Biochemist: The target is an EthD family reductase from Actinomycetes, and the binder is a nanobody.

Target sequence: MSTAMFLAWSSPAGPEAEDEFNDWYVNTHVPQVREAVPAVTAVRRYAVLGAGEESGPRRYLCCYELSDADAASAAQALAAAFDNGRFDMSPAMDTTTAPPDLQFLVPVD

Starting nanobody: EVQLVESGGGLVQPGGSLRLSCAASGFLFVTSNMGWFRQAPGQEREFVALIRSSDGSTDYEDSAKGRFTISRDNAKNTVYLQMNSLKPEDTGVYFCAAEVPNFYAGRRELYWGQGTQVTVSS

The two are predicted to dock like this:
Amino acid sequence: MSTAMFLAWSSPAGPEAEDEFNDWYVNTHVPQVREAVPAVTAVRRYAVLGAGEESGPRRYLCCYELSDADAASAAQALAAAFDNGRFDMSPAMDTTTAPPDLQFLVPVD
Amino acid sequence: EVQLVESGGGLVQPGGSLRLSCAASGFLFVTSNMGWFRQAPGQEREFVALIRSSDGSTDYEDSAKGRFTISRDNAKNTVYLQMNSLKPEDTGVYFCAAEVPNFYAGRRELYWGQGTQVTVSS
Repeated sequence: MSTAMFLAWSSPAGPEAEDEFNDWYVNTHVPQVREAVPAVTAVRRYAVLGAGEESGPRRYLCCYELSDADAASAAQALAAAFDNGRFDMSPAMDTTTAPPDLQFLVPVD
Repeated sequence: EVQLVESGGGLVQPGGSLRLSCAASGFLFVTSNMGWFRQAPGQEREFVALIRSSDGSTDYEDSAKGRFTISRDNAKNTVYLQMNSLKPEDTGVYFCAAEVPNFYAGRRELYWGQGTQVTVSS
């Protein structure tokens, strides 16, 4: 049975921030997202192929798989956690040049 | 680019009804708080109704309670304002508003539509 997911695209603030960005993402951000959105069943992180040092900071994708097809409830939980100050953000993440982007997906079958 | 396009305004007699719609694009609708404001000639823009993304909870200005209903359709990126028992005092330009979270800047940012005219007159 296909389930929903949400995708979080982001980039480090620069090549020098990349290690700190990845450490914060894995050790702080993902755990806080999982606590905020209990429906998350799996988290997988990817780096975009071929978008490395020559093109500026590398682009990353974090894929959050959900326990059901209800992407809207997950989005609402994330928004509630945001409003309640439950995320510790890092200056190692780019918020200006290649800012983060968030997509909520539902299964088509 | 953020776009909010209102429709459904018009001329109606006192006691009549109108349904306003606001089609949204260019931002993540499902995480945004949506609302309606109105502005009568010579007056400041005033809050009418709000519907929150987090739990779908609503707030209304006092005169709208029991007469107006805000709702949202996340699949269509659309917010509605059902206005019943309309009064001449409800006359004005109605604006759709979006409070769009910037998760990483730690704040919500406010965007406005162009407005739709509602006139309640005999």

Where do they meet?

Structural biologist: At a largely hydrophobic site. Numbering each chain sequentially, CDR1 and CDR2 lie along the target helix around A75, and CDR1 also reaches target strand residues L102 and F104. CDR3 spans helix, strand and nearby loops. All structures and binding effects here are computed; none of these binders has been made or tested.

Biochemist: Binder Y104, in CDR3, rests against target M89, M93 and P100. Does Y104F make the binder less sticky?

Structural biologist: No, it is predicted to be about equally sticky, so the starting design remains the incumbent. Phenylalanine keeps those contacts, suggesting the hydroxyl adds little in this pose.

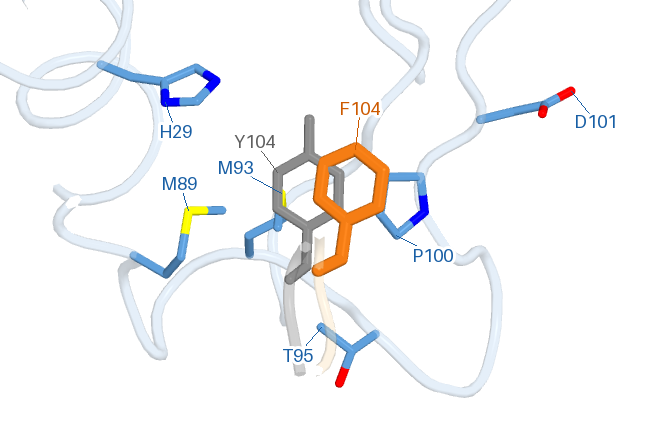
Y104F near target M89, M93 and P100, with the old side chain gray, the new orange and target residues blue. Throughout, dashed lines are the polar contacts of just the one model drawn; some don't hold up in repeat predictions, and the text doesn't count them.

Biochemist: In CDR1, L28 touches target L102 and F104; in CDR3, R107 grazes target F82. Verdict on L28I/R107E?

Structural biologist: Predicted beneficial, and this mutant becomes the incumbent. I28 keeps only target F104, and E107 has no stable partner. Binder Y104 gains a hydrogen bond to target H29, T31 gains target Q76, and P101 moves from target F82 to A79. That rearrangement may explain the gain, but neither mutation can be credited alone.

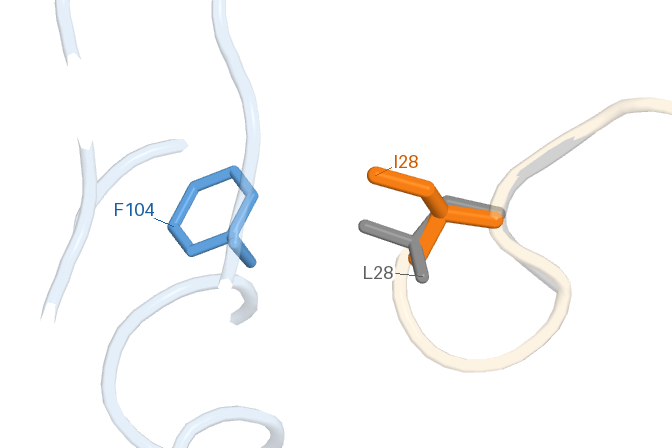
L28I beside target F104, with the old binder overlaid on the new pose.

Biochemist: R108, in CDR3, forms a salt bridge with target D83. How would you classify the effect of R108K on binding?

Structural biologist: Decreased, in the prediction. The bridge disappears, and binder P101 leaves target A79. Lysine keeps the charge, but arginine's longer reach and broad guanidinium group probably engage the aspartate more reliably.

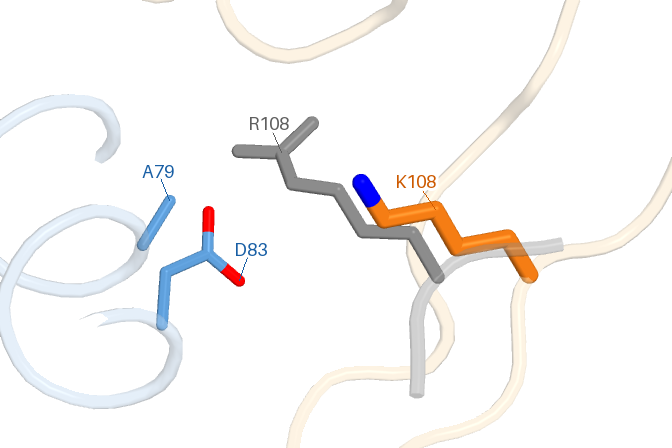
R108K with target A79 and D83.

Biochemist: T31, in CDR1, sits against target A75, Q76 and A79, while L110 in CDR3 has no lasting contact. Is T31I/L110I less sticky?

Structural biologist: Yes, predicted to be much less so. I31 retains only target A79, the pose shifts, and binder V30 loses its packing against target A72 and Q76. CDR1 seems to sit less well on the helix, though either mutation could contribute.

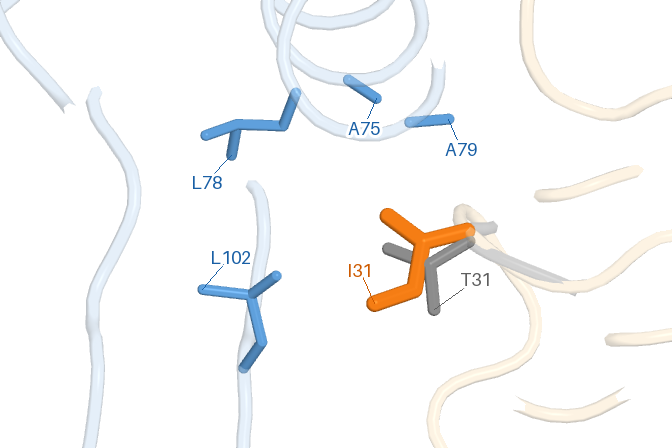
T31I near target A75, L78 and A79, with the old binder overlaid on the new pose.

Biochemist: Binder V30 touches target A72 and Q76, with a backbone hydrogen bond to the latter. S54 in CDR2 is unengaged, and Y104 bonds to target H29 amid F82, M89, M93 and P100. Verdict on V30L/S54D/Y104F?

Structural biologist: Strongly detrimental, as modelled. In a shifted pose, the new phenylalanine keeps only target M93 and P100, L30 trades target Q76 for A75, and D54 touches target A80 near D83. Lost hydrogen bonds and repulsion between the aspartates are plausible costs.

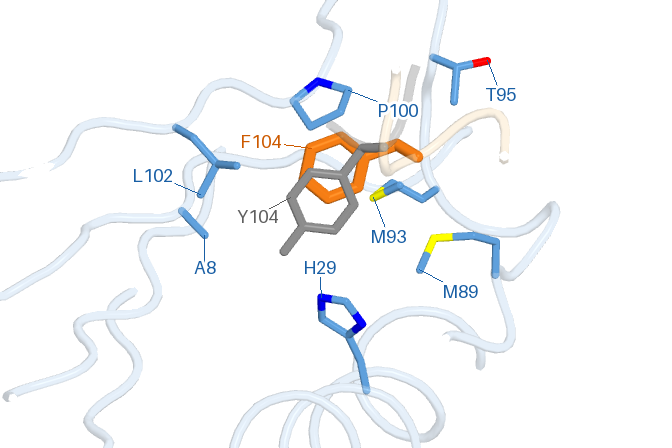
Y104F with target H29, M89, M93 and P100.

Biochemist: Y104F/R108H changes the partners of target H29 and D83 together. Is binding increased, decreased or unchanged?

Structural biologist: Predicted binding is greatly decreased, and no reliable pose emerges. Phenylalanine lacks the hydroxyl, and histidine is short and mostly neutral, so both polar links may fail.

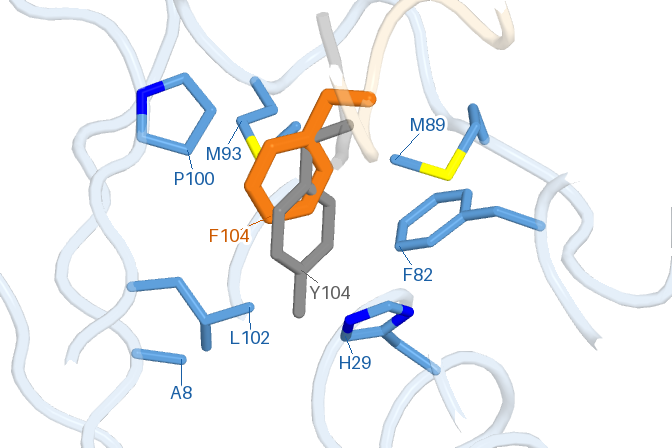
Y104F near target H29, F82 and M89.

Biochemist: T31I/S54D alters the threonine facing the target helix and the unengaged serine. Does the binder lose stickiness?

Structural biologist: Yes, it is expected to. I31 touches target A75 and Q76 but loses A79, while D54 brushes target Q76. Binder V30 loses its packing on Q76, and Y104 separates from target H29, so the cost may spread beyond the mutated positions.

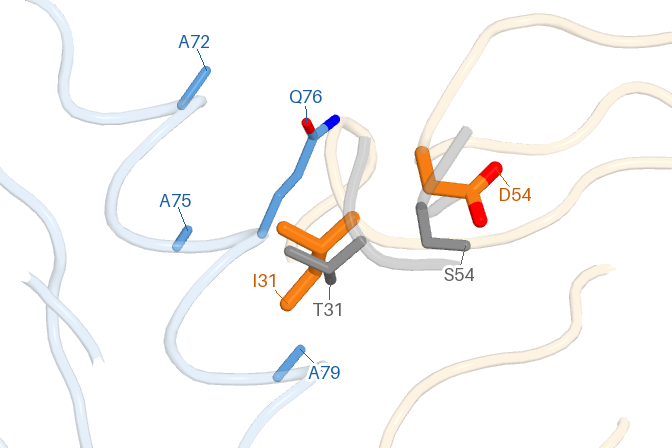
T31I/S54D with target A72, A75, Q76 and A79.

Biochemist: Binder I28 touches target F104, and binder Y104 fills the pocket by target H29. Verdict on I28L/Y104R?

Structural biologist: Predicted to be severely detrimental, with no trustworthy pose. Leucine is accommodated in the starting design, so I suspect the arginine, which would put a charge among methionines and remove an aromatic ring.

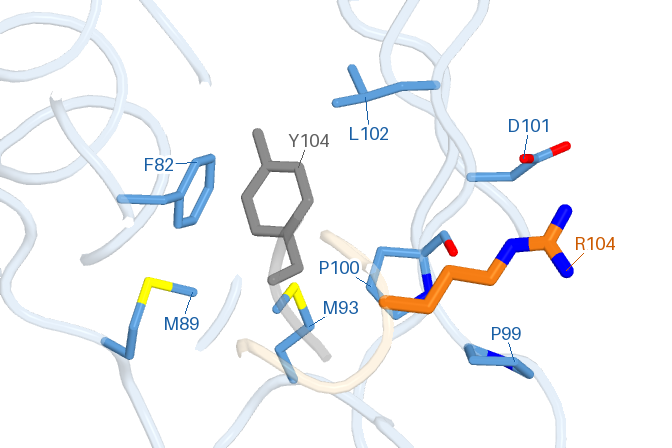
Y104R near target F82, M89, M93 and P100, with the mutant overlaid on the earlier pose.

Biochemist: Binder S54 has no regular partner. How do you classify S54D alone?

Structural biologist: Predicted binding is essentially unchanged, and the incumbent stays. D54 also makes no stable contact, so its charge is probably tolerated while it remains clear of the target.

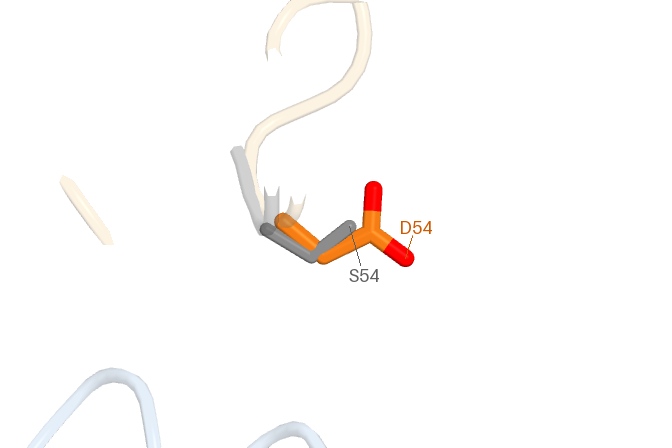
S54D, with no target residue near enough to draw.

Biochemist: And T31I alone, against target A75, Q76 and A79: less sticky?

Structural biologist: Yes, less sticky by prediction. I31 loses target Q76, the pose shifts, and binder Y104 leaves target F82. Binder S54 and P101 pick up target A80 and F82, respectively, apparently without compensating. In this background, the extra bulk may nudge the binder out of position.

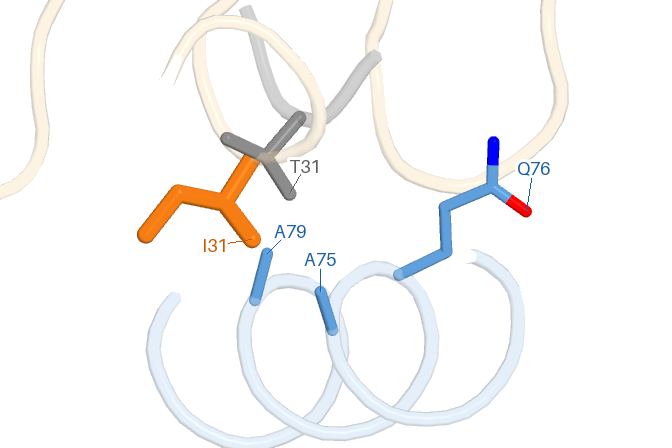
T31I against target A75, Q76 and A79.

Biochemist: S53, in CDR2, has a backbone hydrogen bond with target Q76, and Y104 bonds to target H29. Verdict on S53A/Y104W?

Structural biologist: Computed to be detrimental. The pose shifts and A53 only skims target Q76. W104 still lies against target H29, M89, M93 and P100, but without the hydrogen bond or the F82 contact. A larger ring apparently cannot make up for those losses.

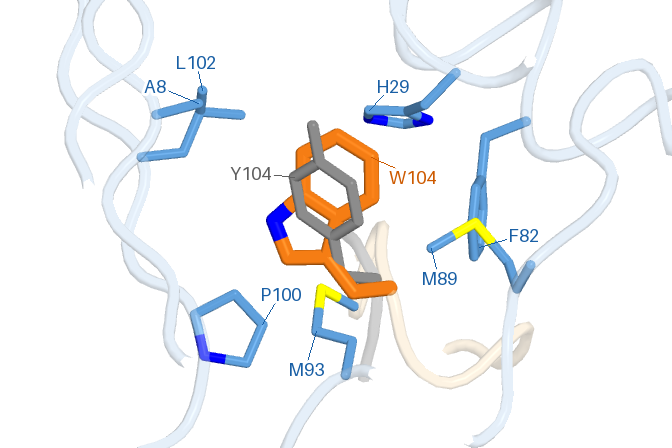
Y104W among target H29, M89, M93 and P100.

Biochemist: Binder V30 and S53 both engage target Q76, and Y104 engages target H29. How does V30Y/S53N/Y104F affect binding?

Structural biologist: It is predicted to decrease sharply. Without a dependable pose, contacts cannot explain why, though crowding at the helix and the missing hydroxyl at 104 are candidates.

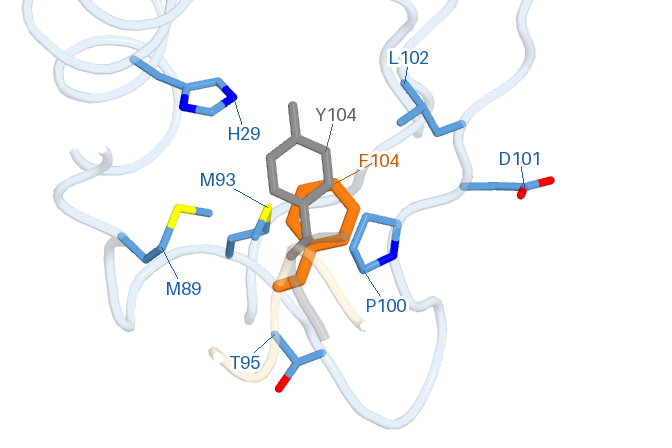
Y104F beside target H29, M89, M93 and P100.

Biochemist: Binder T31 lies on the helix, S53 bonds to target Q76, and P101 in CDR3 touches target A79. Is T31L/S53G/P101A less sticky?

Structural biologist: Yes, far less, as modelled. The pose shifts: L31 keeps target A75 and A79, G53 loses the hydrogen bond, and A101 meets target F82, which binder Y104 leaves. Adding glycine and removing proline may also loosen the loops.

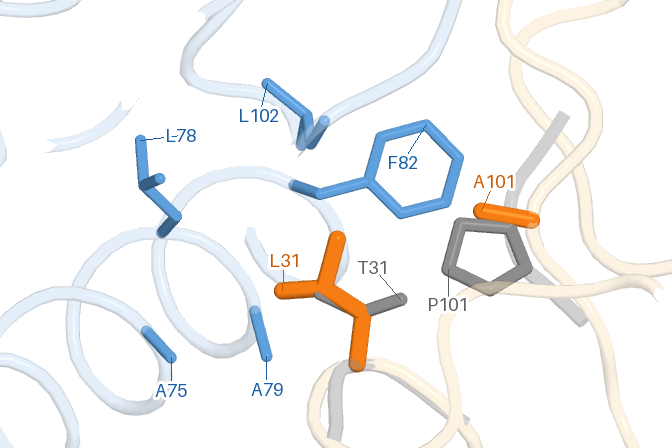
T31L/P101A near target A75, A79 and F82, with the old binder overlaid on the new pose.

Biochemist: Verdict on Y104F/R108K, at the positions that bond to target H29 and D83?

Structural biologist: Strongly detrimental in the prediction. Here K108 does bridge to target D83, and the phenylalanine stays in the pocket, but the H29 hydrogen bond is gone and packing on the helix thins. The drop exceeds that for R108K alone, suggesting the hydroxyl matters in this background.

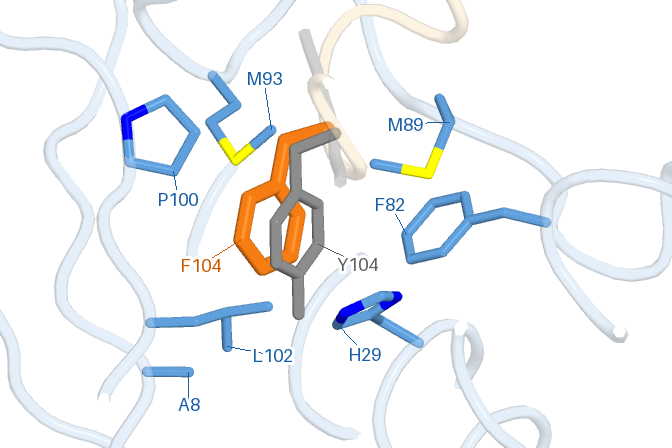
Y104F with target H29, M89, M93, P100 and L102.

Biochemist: Binder T31 touches target A75, Q76 and A79; N102 and G106 in CDR3 have no persistent contacts. How do you classify T31I/N102K/G106D?

Structural biologist: Predicted binding is increased, making this the incumbent. I31 keeps the threonine's partners, K102 and D106 remain unengaged, and binder P101 loses target A79. The contacts don't explain the gain. Since T31I alone is unfavorable, the CDR3 mutations probably help, perhaps by shaping their loop.

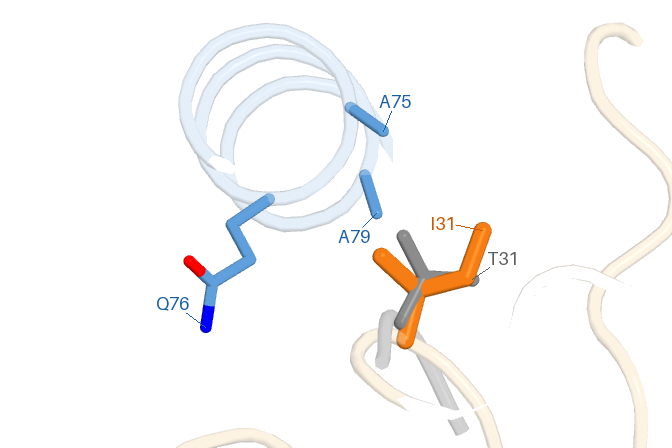
T31I beside target A75, Q76 and A79.

Biochemist: A105, in CDR3, has no stable target contact. Does A105S make the binder less sticky?

Structural biologist: No, it is predicted to become stickier, and the mutation joins the incumbent. S105 has no stable target contact either, so the reason is unclear. Serine might suit an exposed loop position better.

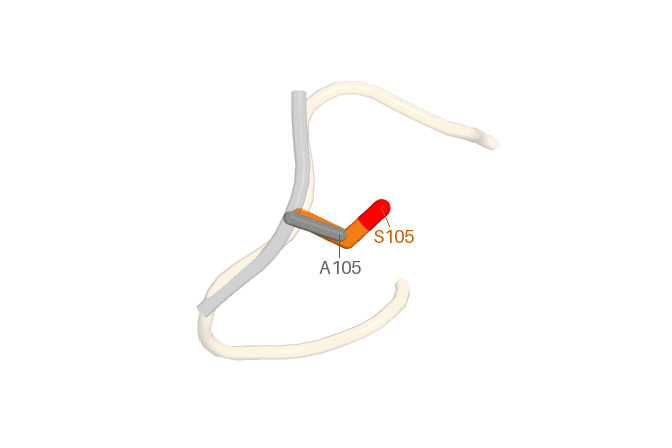
A105S, with no target residue near enough to draw.

Biochemist: Binder V30 touches target Q76, and Y104 bonds to target H29. F103, in CDR3, nestles among target L78, A79, F82, L102 and F104. Verdict on V30I/F103Y/Y104I?

Structural biologist: Predicted to be highly detrimental. The binder adopts a different pose, with I30 against target A75 and F104, Y103 against target F82, T95 and P100, and I104 disengaged. The original aromatic pair probably sets the binder's orientation.

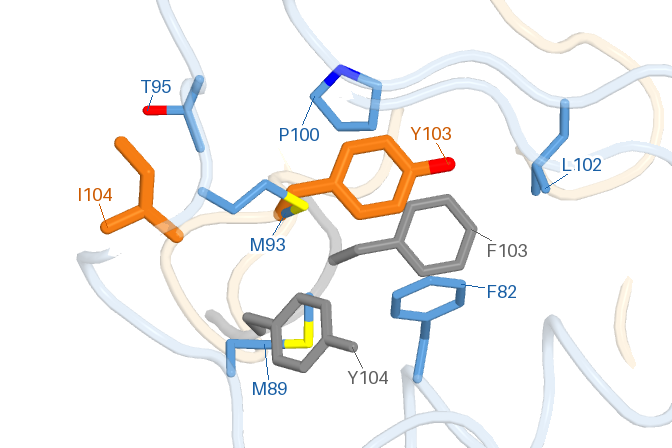
F103Y/Y104I near target F82, T95 and P100, with the old binder overlaid on the new pose.

Biochemist: With binder V30 on target Q76 and F103 between helix and strand, how would you classify V30K/F103Y?

Structural biologist: Computed binding is greatly decreased, with no credible pose. Burying a hydroxyl among hydrophobic residues could be costly, as could a lysine against the helix, but these effects are not separated.

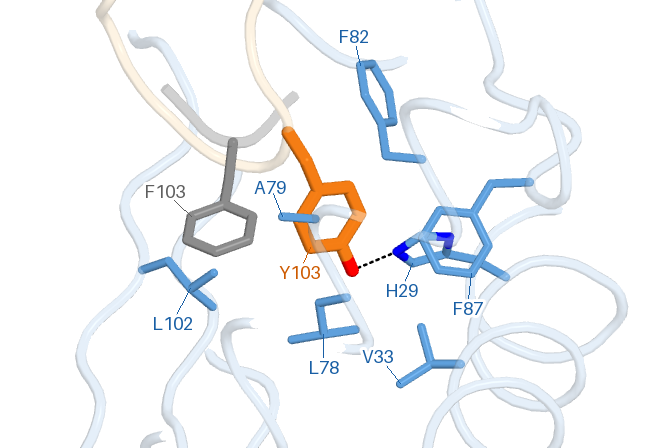
F103Y among target L78, A79, F82 and L102.

Biochemist: Binder I31 rests on target A75, Q76 and A79, while E99 in CDR3 has no regular target partner. Is I31T/E99D less sticky?

Structural biologist: Yes, predicted to be much less sticky. T31 keeps the same partners, and binder S53 and P101 regain target Q76 and A79, respectively, but Y104 loses target H29 entirely. The shorter acid might disturb CDR3 from within, although neither mutation is isolated here.

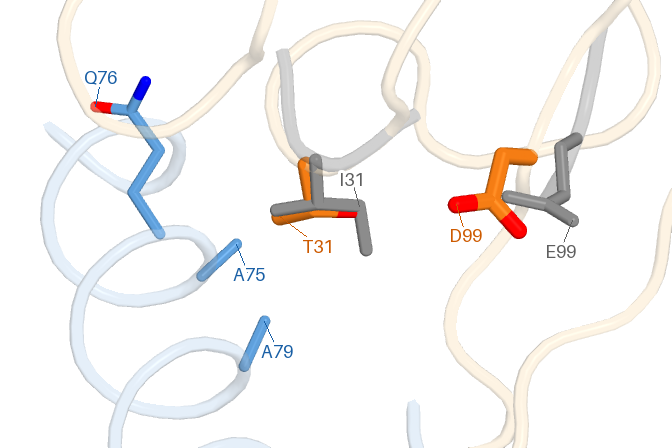
I31T/E99D with target A75, Q76 and A79.

Biochemist: Which design is best overall?

Structural biologist: The one carrying L28I/T31I/N102K/A105S/G106D/R107E. Its predicted binding is far better than the starting design's, with moderate confidence in the modelled interface.

Final sequence: EVQLVESGGGLVQPGGSLRLSCAASGFIFVISNMGWFRQAPGQEREFVALIRSSDGSTDYEDSAKGRFTISRDNAKNTVYLQMNSLKPEDTGVYFCAAEVPKFYSDERELYWGQGTQVTVSS

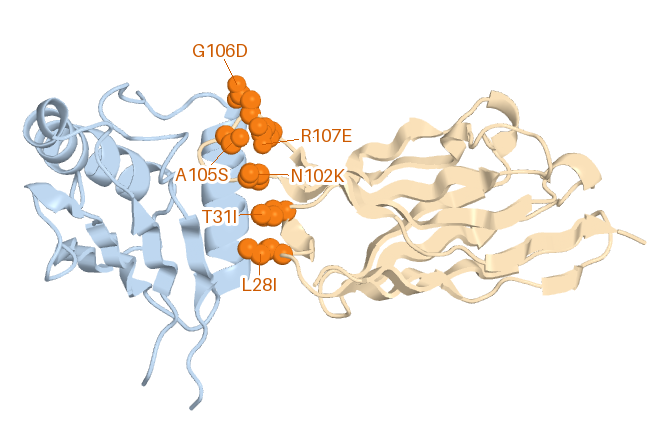
The final complex, with the target pale blue, the binder pale orange and side chains that differ from the start as orange spheres.

Biochemist: So what does this target want from a binder?

Structural biologist: The predictions favor an aromatic pair in CDR3: F103 in the hydrophobic patch around target L78, F82 and L102, and Y104 against target M89, M93 and P100, hydrogen bonding to H29. They also favor arginine at binder 108, opposite target D83.

In CDR1, they favor compact, branched side chains: I28 on target A75 and F104, V30 on target Q76, and I31 along the helix, although that isoleucine is favored only alongside the CDR3 mutations. Positions without direct contacts matter too, as serine at binder 105 illustrates.

Mutants that break the H29 hydrogen bond, shorten binder R108, enlarge V30 or add a hydroxyl to F103 are all disfavored, though the last two changes appear only together with other mutations.